Client: An arginine near the end of the target chain offers both its backbone and its side chain to my minibinder. The target is a bacterial DUF5615 domain-containing protein.

Target sequence: MKILVDVNLTPRWVGFLGEHGLVAVHWSSLGALNAKDEELLEAAIRGEYVLLTHDQDMGTLLALKQTTQPSVVLLRTSDLRPEVVGPKLVSILNDLREDLQAGALVVVEDERIRLRRLPI

Starting binder: QLFIEALLRALEREGFEPSPAPPPGAVAIVVEPNELTIDFSGKPPPGSRVYFVSREEAERLLREARAAQ

Here is the predicted structure of the unmutated complex.
């Protein structure tokens, strides 16, 4: 499982996830910082990434496209810093590895985790 | 094995049953064919098939589901 970190999340996520055994890249190493959401989704499909994002519009795009990929993890917690939400996120990614490989939208909130199998 | 399936099997194996009302401090686990919700505030969507468990039970069930993968 490889993680693609959206442009609006700190590049520090790459190092944090790597320290926890999760291969990750930040969008800034692959494309333009002003890329549209569709471009990120397409890149995630081509590279077989799970897309990590804070952008709620990614869920809407998944619903419109009716695809089984890419899996998206939507961070909707009050704090997005790796040192704060990172241990929780790593636990979720490890627990849901098989579901994320099969195609899922996972929404992570402060008190709630939701998983919907794709297509949604 | 999918985590959603492993978690449902753990709930059933331990004899948990869906309940209409939350006890105080419960974690709500909602399992649907294509959707899982774990709500640590115990406030599930209305009309859901909901398992209410303690925080300690939730942690144990999650560990068991993870181990079954």
């Amino acid at each position: 499982m490889k993680i693609l970190v959206d442009v609006n999340l700190t590049p520090r996520w790459v190092g944090f996830l790597g320290e926890h055994g999760l291969v990750a890249v930040h969008w800034s190493s692959l494309g333009a910082l002003n890329a549209k959401d569709e471009e990120l989704l397409e890149a995630a499909i081509r590279g077989e990434y799970v897309l990590l994002t804070h952008d709620q519009d990614m869920g809407t795009l998944l619903a419109l496209k009716q695809t089984t990929q890419p899996s998206v993890v939507l961070l909707r917690t009050s704090d997005l810093r790796p040192e704060v939400v990172g241990p929780k996120l790593v636990s979720i990614l490890n627990d849901l590895r098989e579901d994320l490989q099969a195609g899922a939208l996972v929404v992570v909130e402060d008190e709630r985790i939701r998983l919907r199998r794709l297509p949604i | 094995q999918l985590f959603i399936e492993a978690l449902l099997r753990a709930l059933e194996r331990e004899g948990f049953e869906p309940s209409p009302a939350p006890p105080p401090g419960a974690v709500a686990i909602v399992v649907e064919p294509n959707e899982l919700t774990i709500d640590f505030s115990g406030k599930p969507p209305p009309g859901s098939r909901v398992y209410f468990v303690s925080r300690e039970e939730a942690e144990r069930l999650l560990r068991e589901a993870r181990a079954a993968q």

How do they fit together?

Consultant: Every structure and outcome here reflects a computed prediction, not a laboratory measurement. Your arginine is R117; residues I number above 90 are the target's, and the rest are the binder's. Binder N34, L36, I38 and F40 pair backbone to backbone with target R117, L115, I113 and E111, respectively. Alongside, binder L2, F3, R66 and Q69 meet a helical patch comprising target D95, L96, E98 and D99.

Client: The first step is L2N, N34M, T37E and R66N. L2 rests against E98 and D99, N34 pairs with R117, T37 lies against R112 and R114, and R66 forms a salt bridge with D95. Is this expected to enhance or reduce affinity?

Consultant: It is expected to reduce it greatly. No reliable bound arrangement emerges, so contacts cannot tell us which edit is responsible.

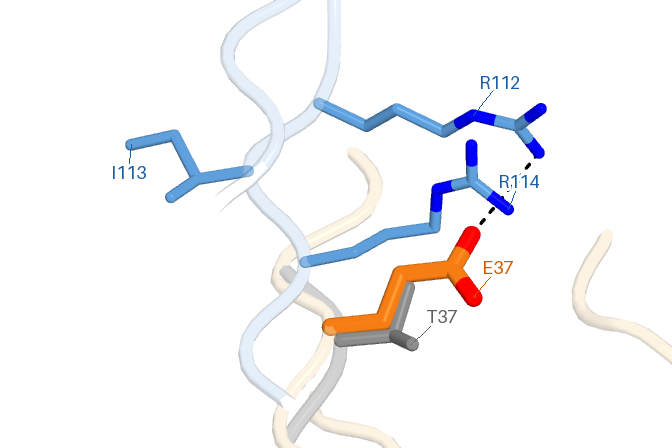
Binder edit T37E, with the old side chain gray, the new one orange, and target R112, I113 and R114 blue. These views use one predicted model apiece and draw its polar contacts as dashes; the text follows the consensus of the predictions, so the two can differ.

Client: L36 pairs with L115, R55 grazes E111, and R66 bridges to D95. Which direction does predicted binding move with L36V, R55A and R66S?

Consultant: Downward. V36 keeps the backbone bond, A55 has no lasting contact, and S66 hydrogen-bonds to D95. Losing the salt bridge, along with F3's packing against D95 and N34's against R117, may outweigh packing gained elsewhere.

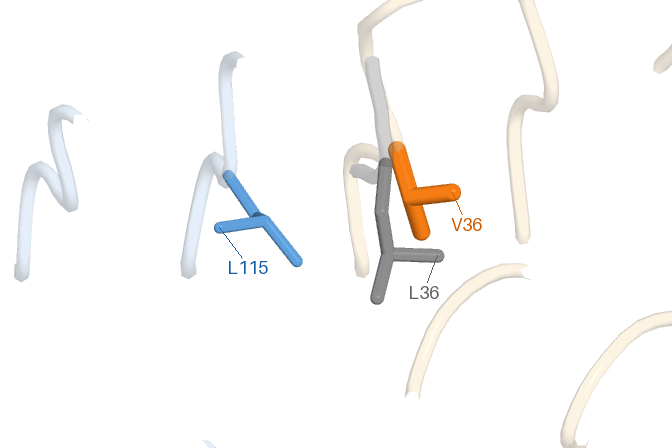
Binder edit L36V beside target L115.

Client: F40 bonds to E111's backbone and leans on that residue, while R66 bridges to D95. Is modelled complex formation favoured or disfavoured by F40L with R66K?

Consultant: Disfavoured. The backbone bond and salt bridge survive, but packing against E111 and D95 disappears, suggesting that those polar links benefit from close side-chain contact.

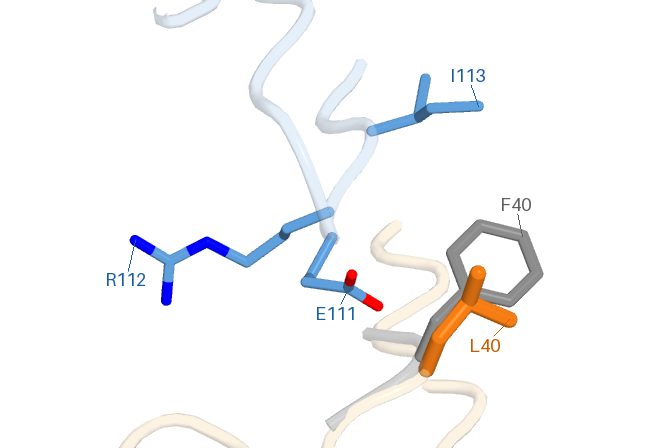
Binder edit F40L beside target E111, R112 and I113.

Client: N34 pairs with R117, T37 contacts R112 and R114, and I38 pairs with I113. Is the N34E, T37F, I38W variant predicted to bind more tightly than the parent sequence?

Consultant: No, far more weakly, with no dependable placement. Two bulky rings might obstruct strand pairing, though N34E could contribute.

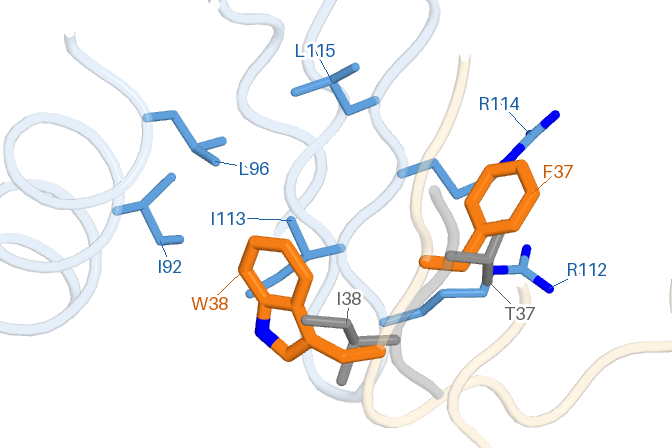
Binder edits T37F and I38W, laid onto the earlier pose, near target L96 and R112 to L115.

Client: L2 rests against E98 and D99; E35 bridges to R114 and contacts R116. Should we expect L2S with E35S to enhance or reduce affinity?

Consultant: To enhance it, and both edits enter the parent sequence. S2 hydrogen-bonds to R117, as does P33's backbone, and I4 now meets L115. S35 keeps the R116 contact. Smaller side chains may let the binder settle closer, repaying the lost salt bridge.

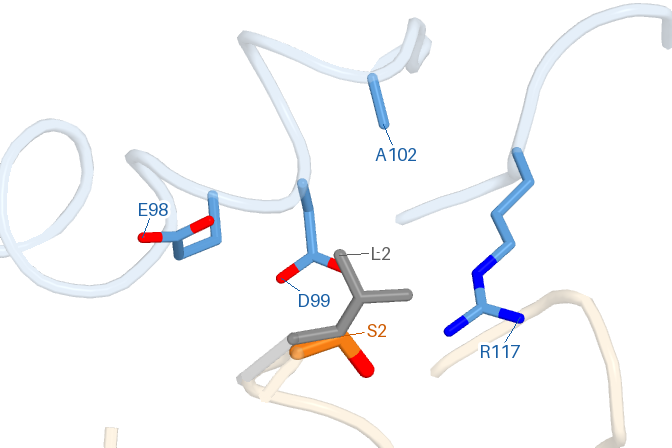
Binder edit L2S among target E98, D99, A102 and R117.

Client: E5, in the first helix, skims R117, and loop residue F40 holds E111. Where does predicted binding go with E5N and F40I?

Consultant: Sharply downward. N5 and I40 make the same contacts as their predecessors, which leaves the drop unexplained.

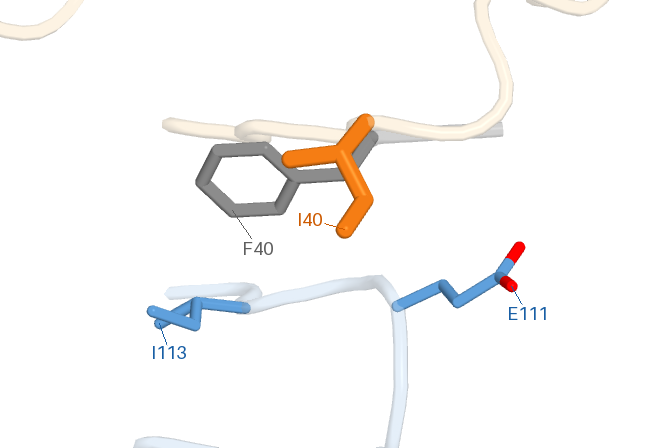
Binder edit F40I beside target E111 and I113.

Client: S2 and N34 hydrogen-bond to R117, and Q69 to D95's backbone. Do S2V, N34E and Q69N favour or disfavour the computed complex?

Consultant: They strongly disfavour it. E34 adds a salt bridge to R117 and N69 keeps its bond, but V2 only brushes the target. Losing serine's hydroxyl may be part of the cost.

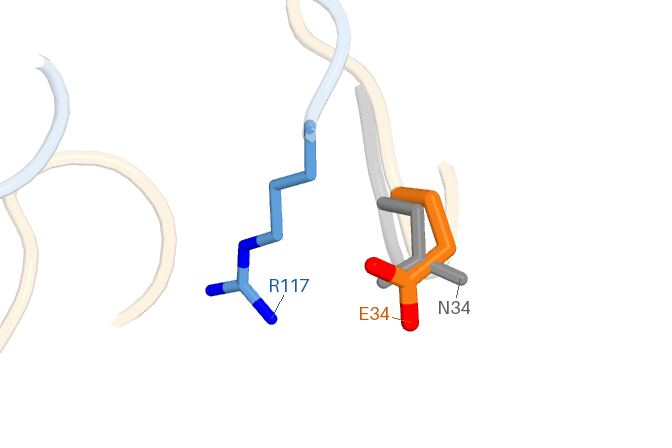
Binder edit N34E beside target R117.

Client: E5 skims R117, and strand residue S35 touches R116. Does the E5R, S35D variant bind more tightly than the parent sequence in the predictions?

Consultant: No, binding is essentially unchanged, so neither edit is kept. R5 makes no stable contact. D35 bridges to R114, perhaps offsetting the loss of T37's contact there and of the S2 and P33 bonds to R117.

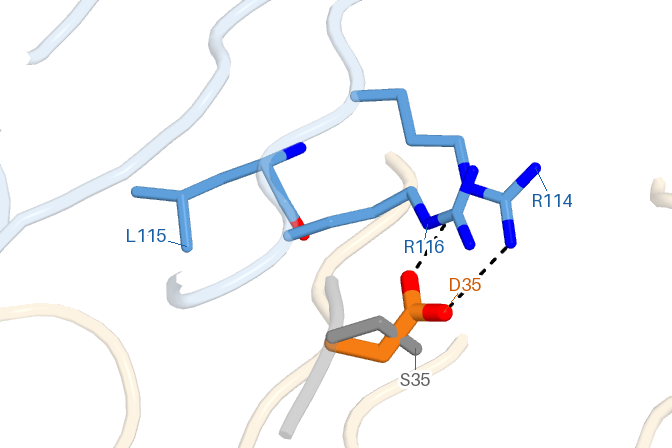
Binder edit S35D beside target R114, L115 and R116.

Client: Q1 grazes E98, N34 pairs with R117, and T37 meets R112 and R114. Are Q1Y, N34Q and T37Q expected to be affinity-enhancing or affinity-reducing?

Consultant: Expected to be reducing. The replacements keep those contacts, but S2 and P33 release R117. The longer glutamines may disturb the fit around it.

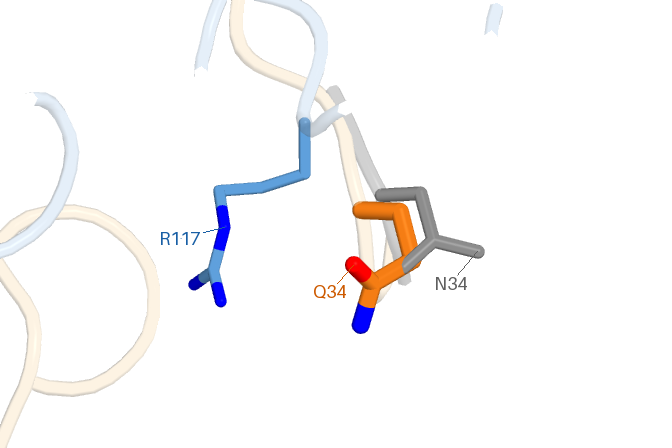
Binder edit N34Q beside target R117.

Client: In the strand, T37 lies against R112 and R114, and I38 pairs with I113. Which way do T37I and I38K move modelled binding?

Consultant: Steeply downward, leaving no trustworthy bound structure. Lysine may be costly beside hydrophobic I113, though T37I also removes a hydroxyl near the arginines.

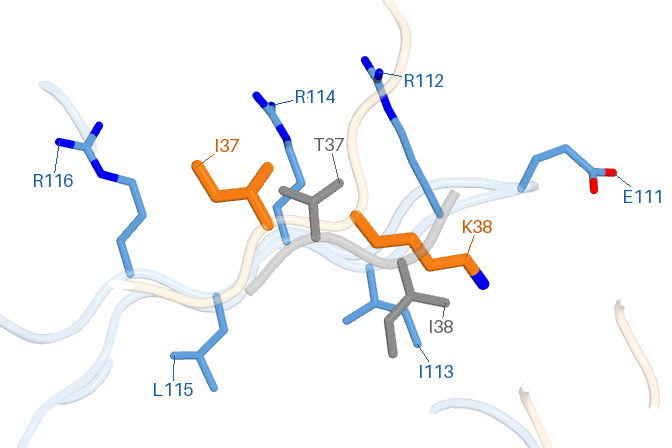
Binder edits T37I and I38K along target E111 to R116.

Client: Q1 grazes E98. In the first helix, F3 nestles against D95 and L96 and bonds through its backbone to D99, while L8 has no regular target contact. Is predicted complex formation favoured or disfavoured by Q1R, F3M and L8A?

Consultant: Favoured, and all three carry forward. Their own contacts are unchanged, but S2 gains a hydrogen bond to D99, N34 gains another to R117, and L36 settles against L115. Flexible methionine or smaller alanine might let the helix seat better.

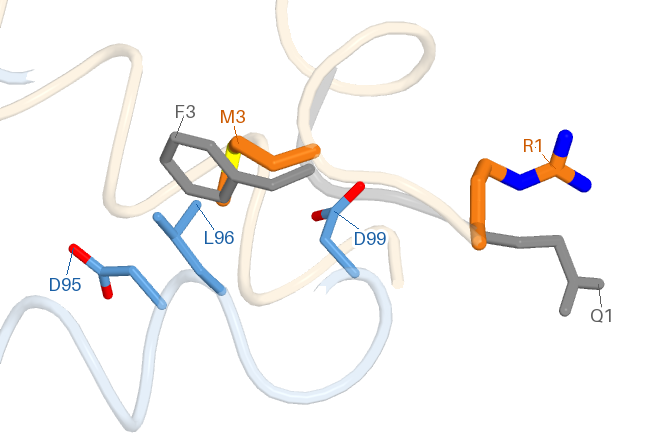
Binder edits F3M and Q1R with target D95, L96 and D99.

Client: Now E5 bridges to R117 and Q69 touches E98. T37 still meets R112 and R114, and loop residue P45 has no lasting partner. Is the E5D, T37Q, P45Y, Q69K variant predicted to bind more tightly?

Consultant: No, much more weakly. D5 keeps the bridge, Q37 bonds to R112, K69 bridges to E98, and Y45 stays unengaged. However, the S2, N34 and L36 contacts just gained all vanish, which may matter more.

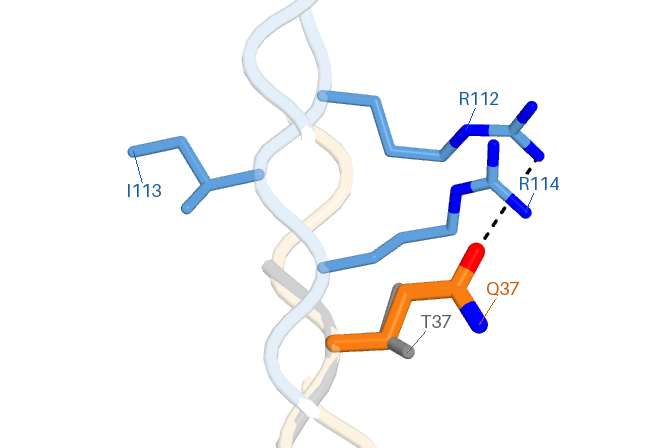
Binder edit T37Q beside target R112, I113 and R114.

Client: M3 sits against D95 and L96, N34 grips R117, and T37 meets R112 and R114. Should M3T, N34D and T37W enhance or reduce predicted affinity?

Consultant: Reduce it, greatly. T3 adds hydrogen bonds, D34 bridges to R117, and W37 retains its neighbours. Yet packing against D95 and R117 thins and S2 releases D99, so extra polar links apparently cannot replace the fit.

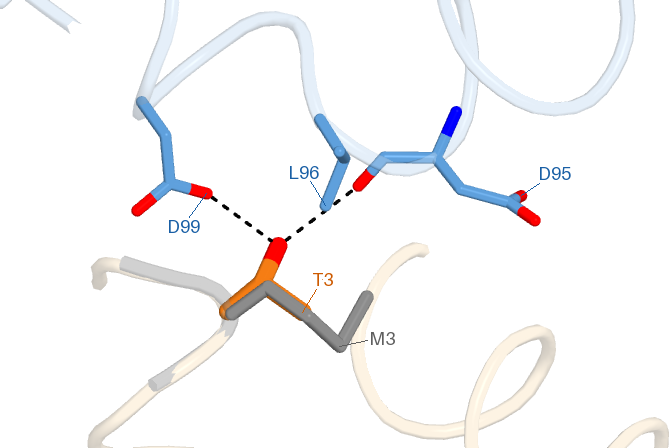
Binder edit M3T beside target D95, L96 and D99.

Client: I4 touches L115, N34 grips R117, S35 meets R116, and D39 meets R112. Which direction does computed binding take with I4K, N34W, S35L and D39S?

Consultant: Far downward, without a credible docked arrangement. Charge beside L115 or bulk beside R117 could plausibly be responsible.

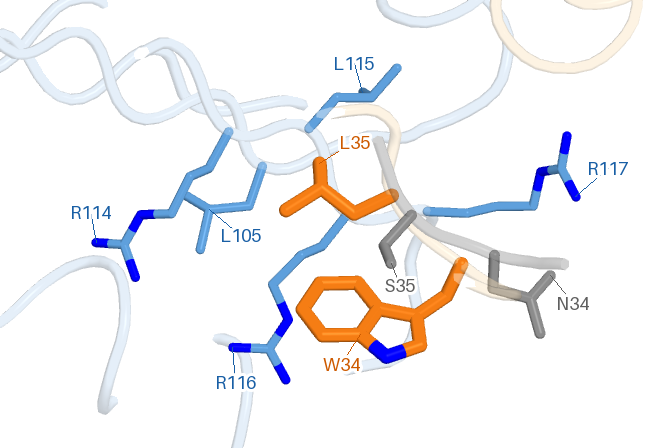
Binder edits N34W and S35L, laid onto the earlier pose, near target L105 and R114 to R117.

Client: M3 contacts D95, L96 and D99, while F40 now lies against both E111 and I113. Do M3F and F40M favour or disfavour the modelled complex?

Consultant: They heavily disfavour it. F3 keeps methionine's contacts, but M40 loses I113, and the recent gains at S2, N34 and L36 disappear. A flat ring may suit position 40 better.

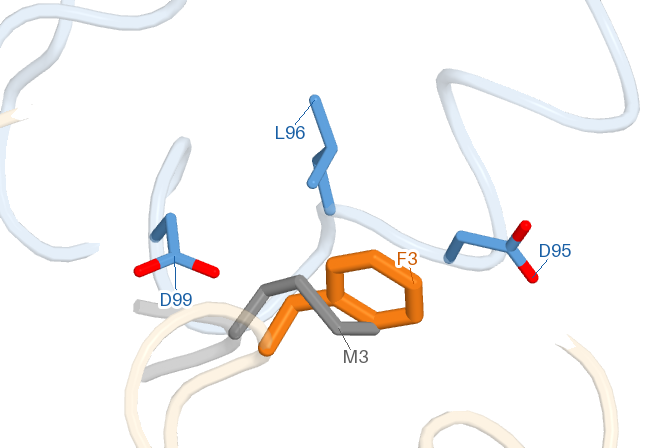
Binder edit M3F beside target D95, L96 and D99.

Client: M3 and F40 start from those same contacts, S35 touches R116, and loop residue K43 has no firm partner. Is the M3F, S35E, F40Y, K43R variant expected to bind more tightly?

Consultant: No, about equally, so the parent sequence stays. F3 keeps its contacts, Y40 holds E111, and R43 brushes R112. E35 bridges to R114, possibly offsetting lost links to D99 and R117. Since M3F is tolerated here, the previous drop may owe more to losing the ring at 40.

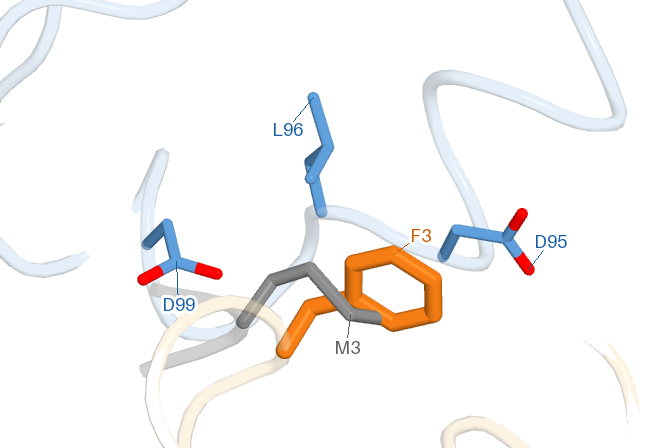
Binder edit M3F with target D95, L96 and D99.

Client: I4 touches L115, E5 bridges to R117, and F40 covers E111 and I113. Are I4R, E5Y and F40G expected to enhance or reduce affinity?

Consultant: To reduce it severely, and the binder's placement becomes uncertain. Removing two hydrophobic side chains and an acidic partner for R117 probably strips away too much support.

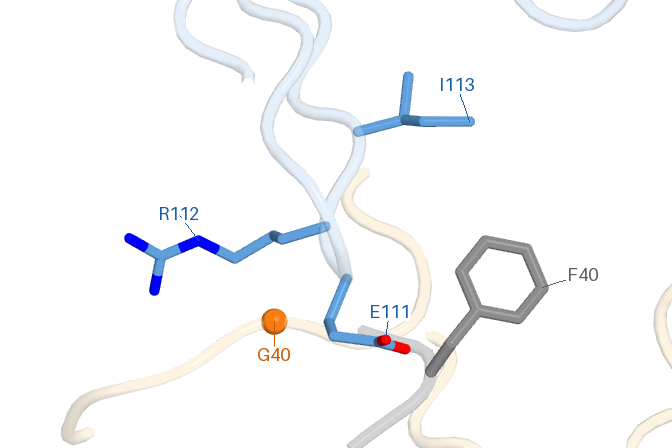
Binder edit F40G, laid onto the earlier pose, near target E111, R112 and I113.

Client: R1 grazes E98, N34 grips R117, and L36 pairs with and leans on L115. Where do R1V, N34L and L36E send predicted binding?

Consultant: Far downward, with no convincing complex. Leucine cannot make asparagine's side-chain hydrogen bond, and glutamate probably suits hydrophobic L115 poorly.

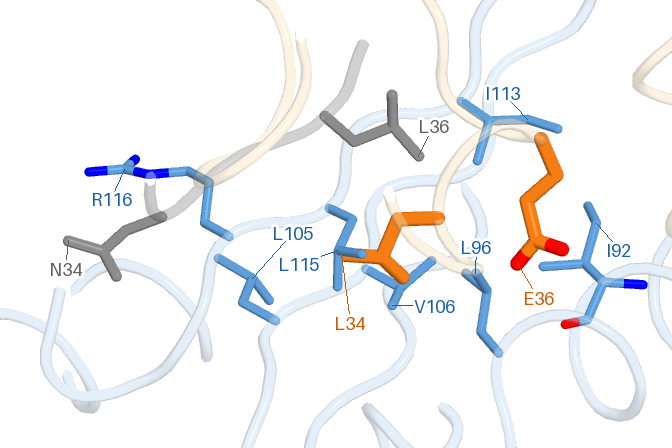
Binder edits N34L and L36E, laid onto the earlier pose, near target L96, I113, L115 and R116.

Client: Helix residue E12 and loop residues E17 and P20 lack stable target contacts, while S41 skims E111. Is computed complex formation favoured or disfavoured by E12R, E17R, P20R and S41R?

Consultant: Favoured, and all four are kept. R41 rests against E111, while the other new arginines remain unengaged. That packing may help, as may positive charge attracting the target's acidic residues, but their contributions cannot be separated.

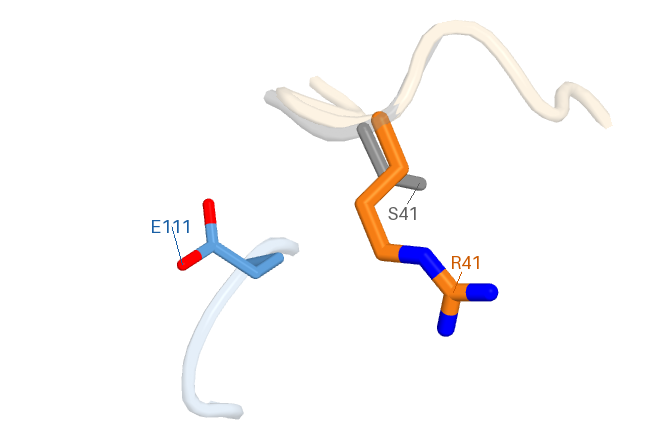
Binder edit S41R beside target E111.

Client: Which design is best overall?

Consultant: The one carrying Q1R, L2S, F3M, L8A, E12R, E17R, P20R, E35S and S41R: RSMIEALARALRREGFRPSRAPPPGAVAIVVEPNSLTIDFRGKPPPGSRVYFVSREEAERLLREARAAQ

It is predicted to bind far better than the start. Its confidently modelled interface also includes salt bridges from binder R55 to target E111 and from R66 to D95.

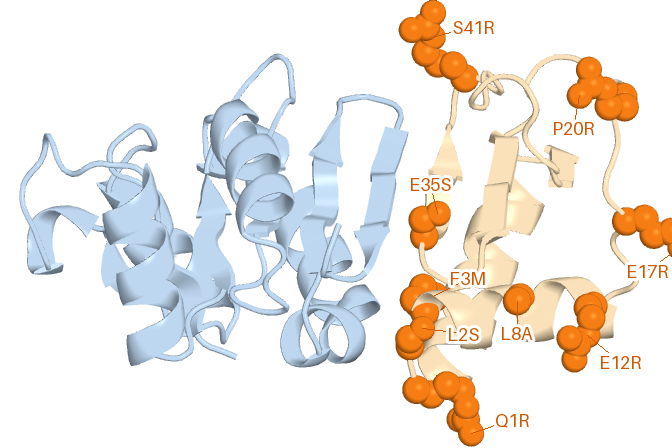
The final complex, with the target pale blue, the binder pale orange, and side chains differing from the start as orange spheres.

Client: What does this target want from a binder?

Consultant: The predictions favour a strand paired along target E111 to R117, with asparagine at binder position 34, leucine at 36, compact threonine at 37, isoleucine at 38 and an aromatic ring at 40. Position 35 accommodates serine or an acid. They also favour surrounding target R117 with polar partners, namely S2, E5, N34 and P33's backbone, while hydrophobic I4 and L36 cover target L115. At the acidic helix, the preferred design has S2 bonding to D99, M3 against D95 and L96, and R66 opposite D95, with further arginines beside E111.

They argue against charge at binder positions 4, 36 and 38, bulk at 34 and 37, and new salt bridges gained at the expense of existing packing and hydrogen bonds. Because every step combines edits, each of these preferences remains an inference.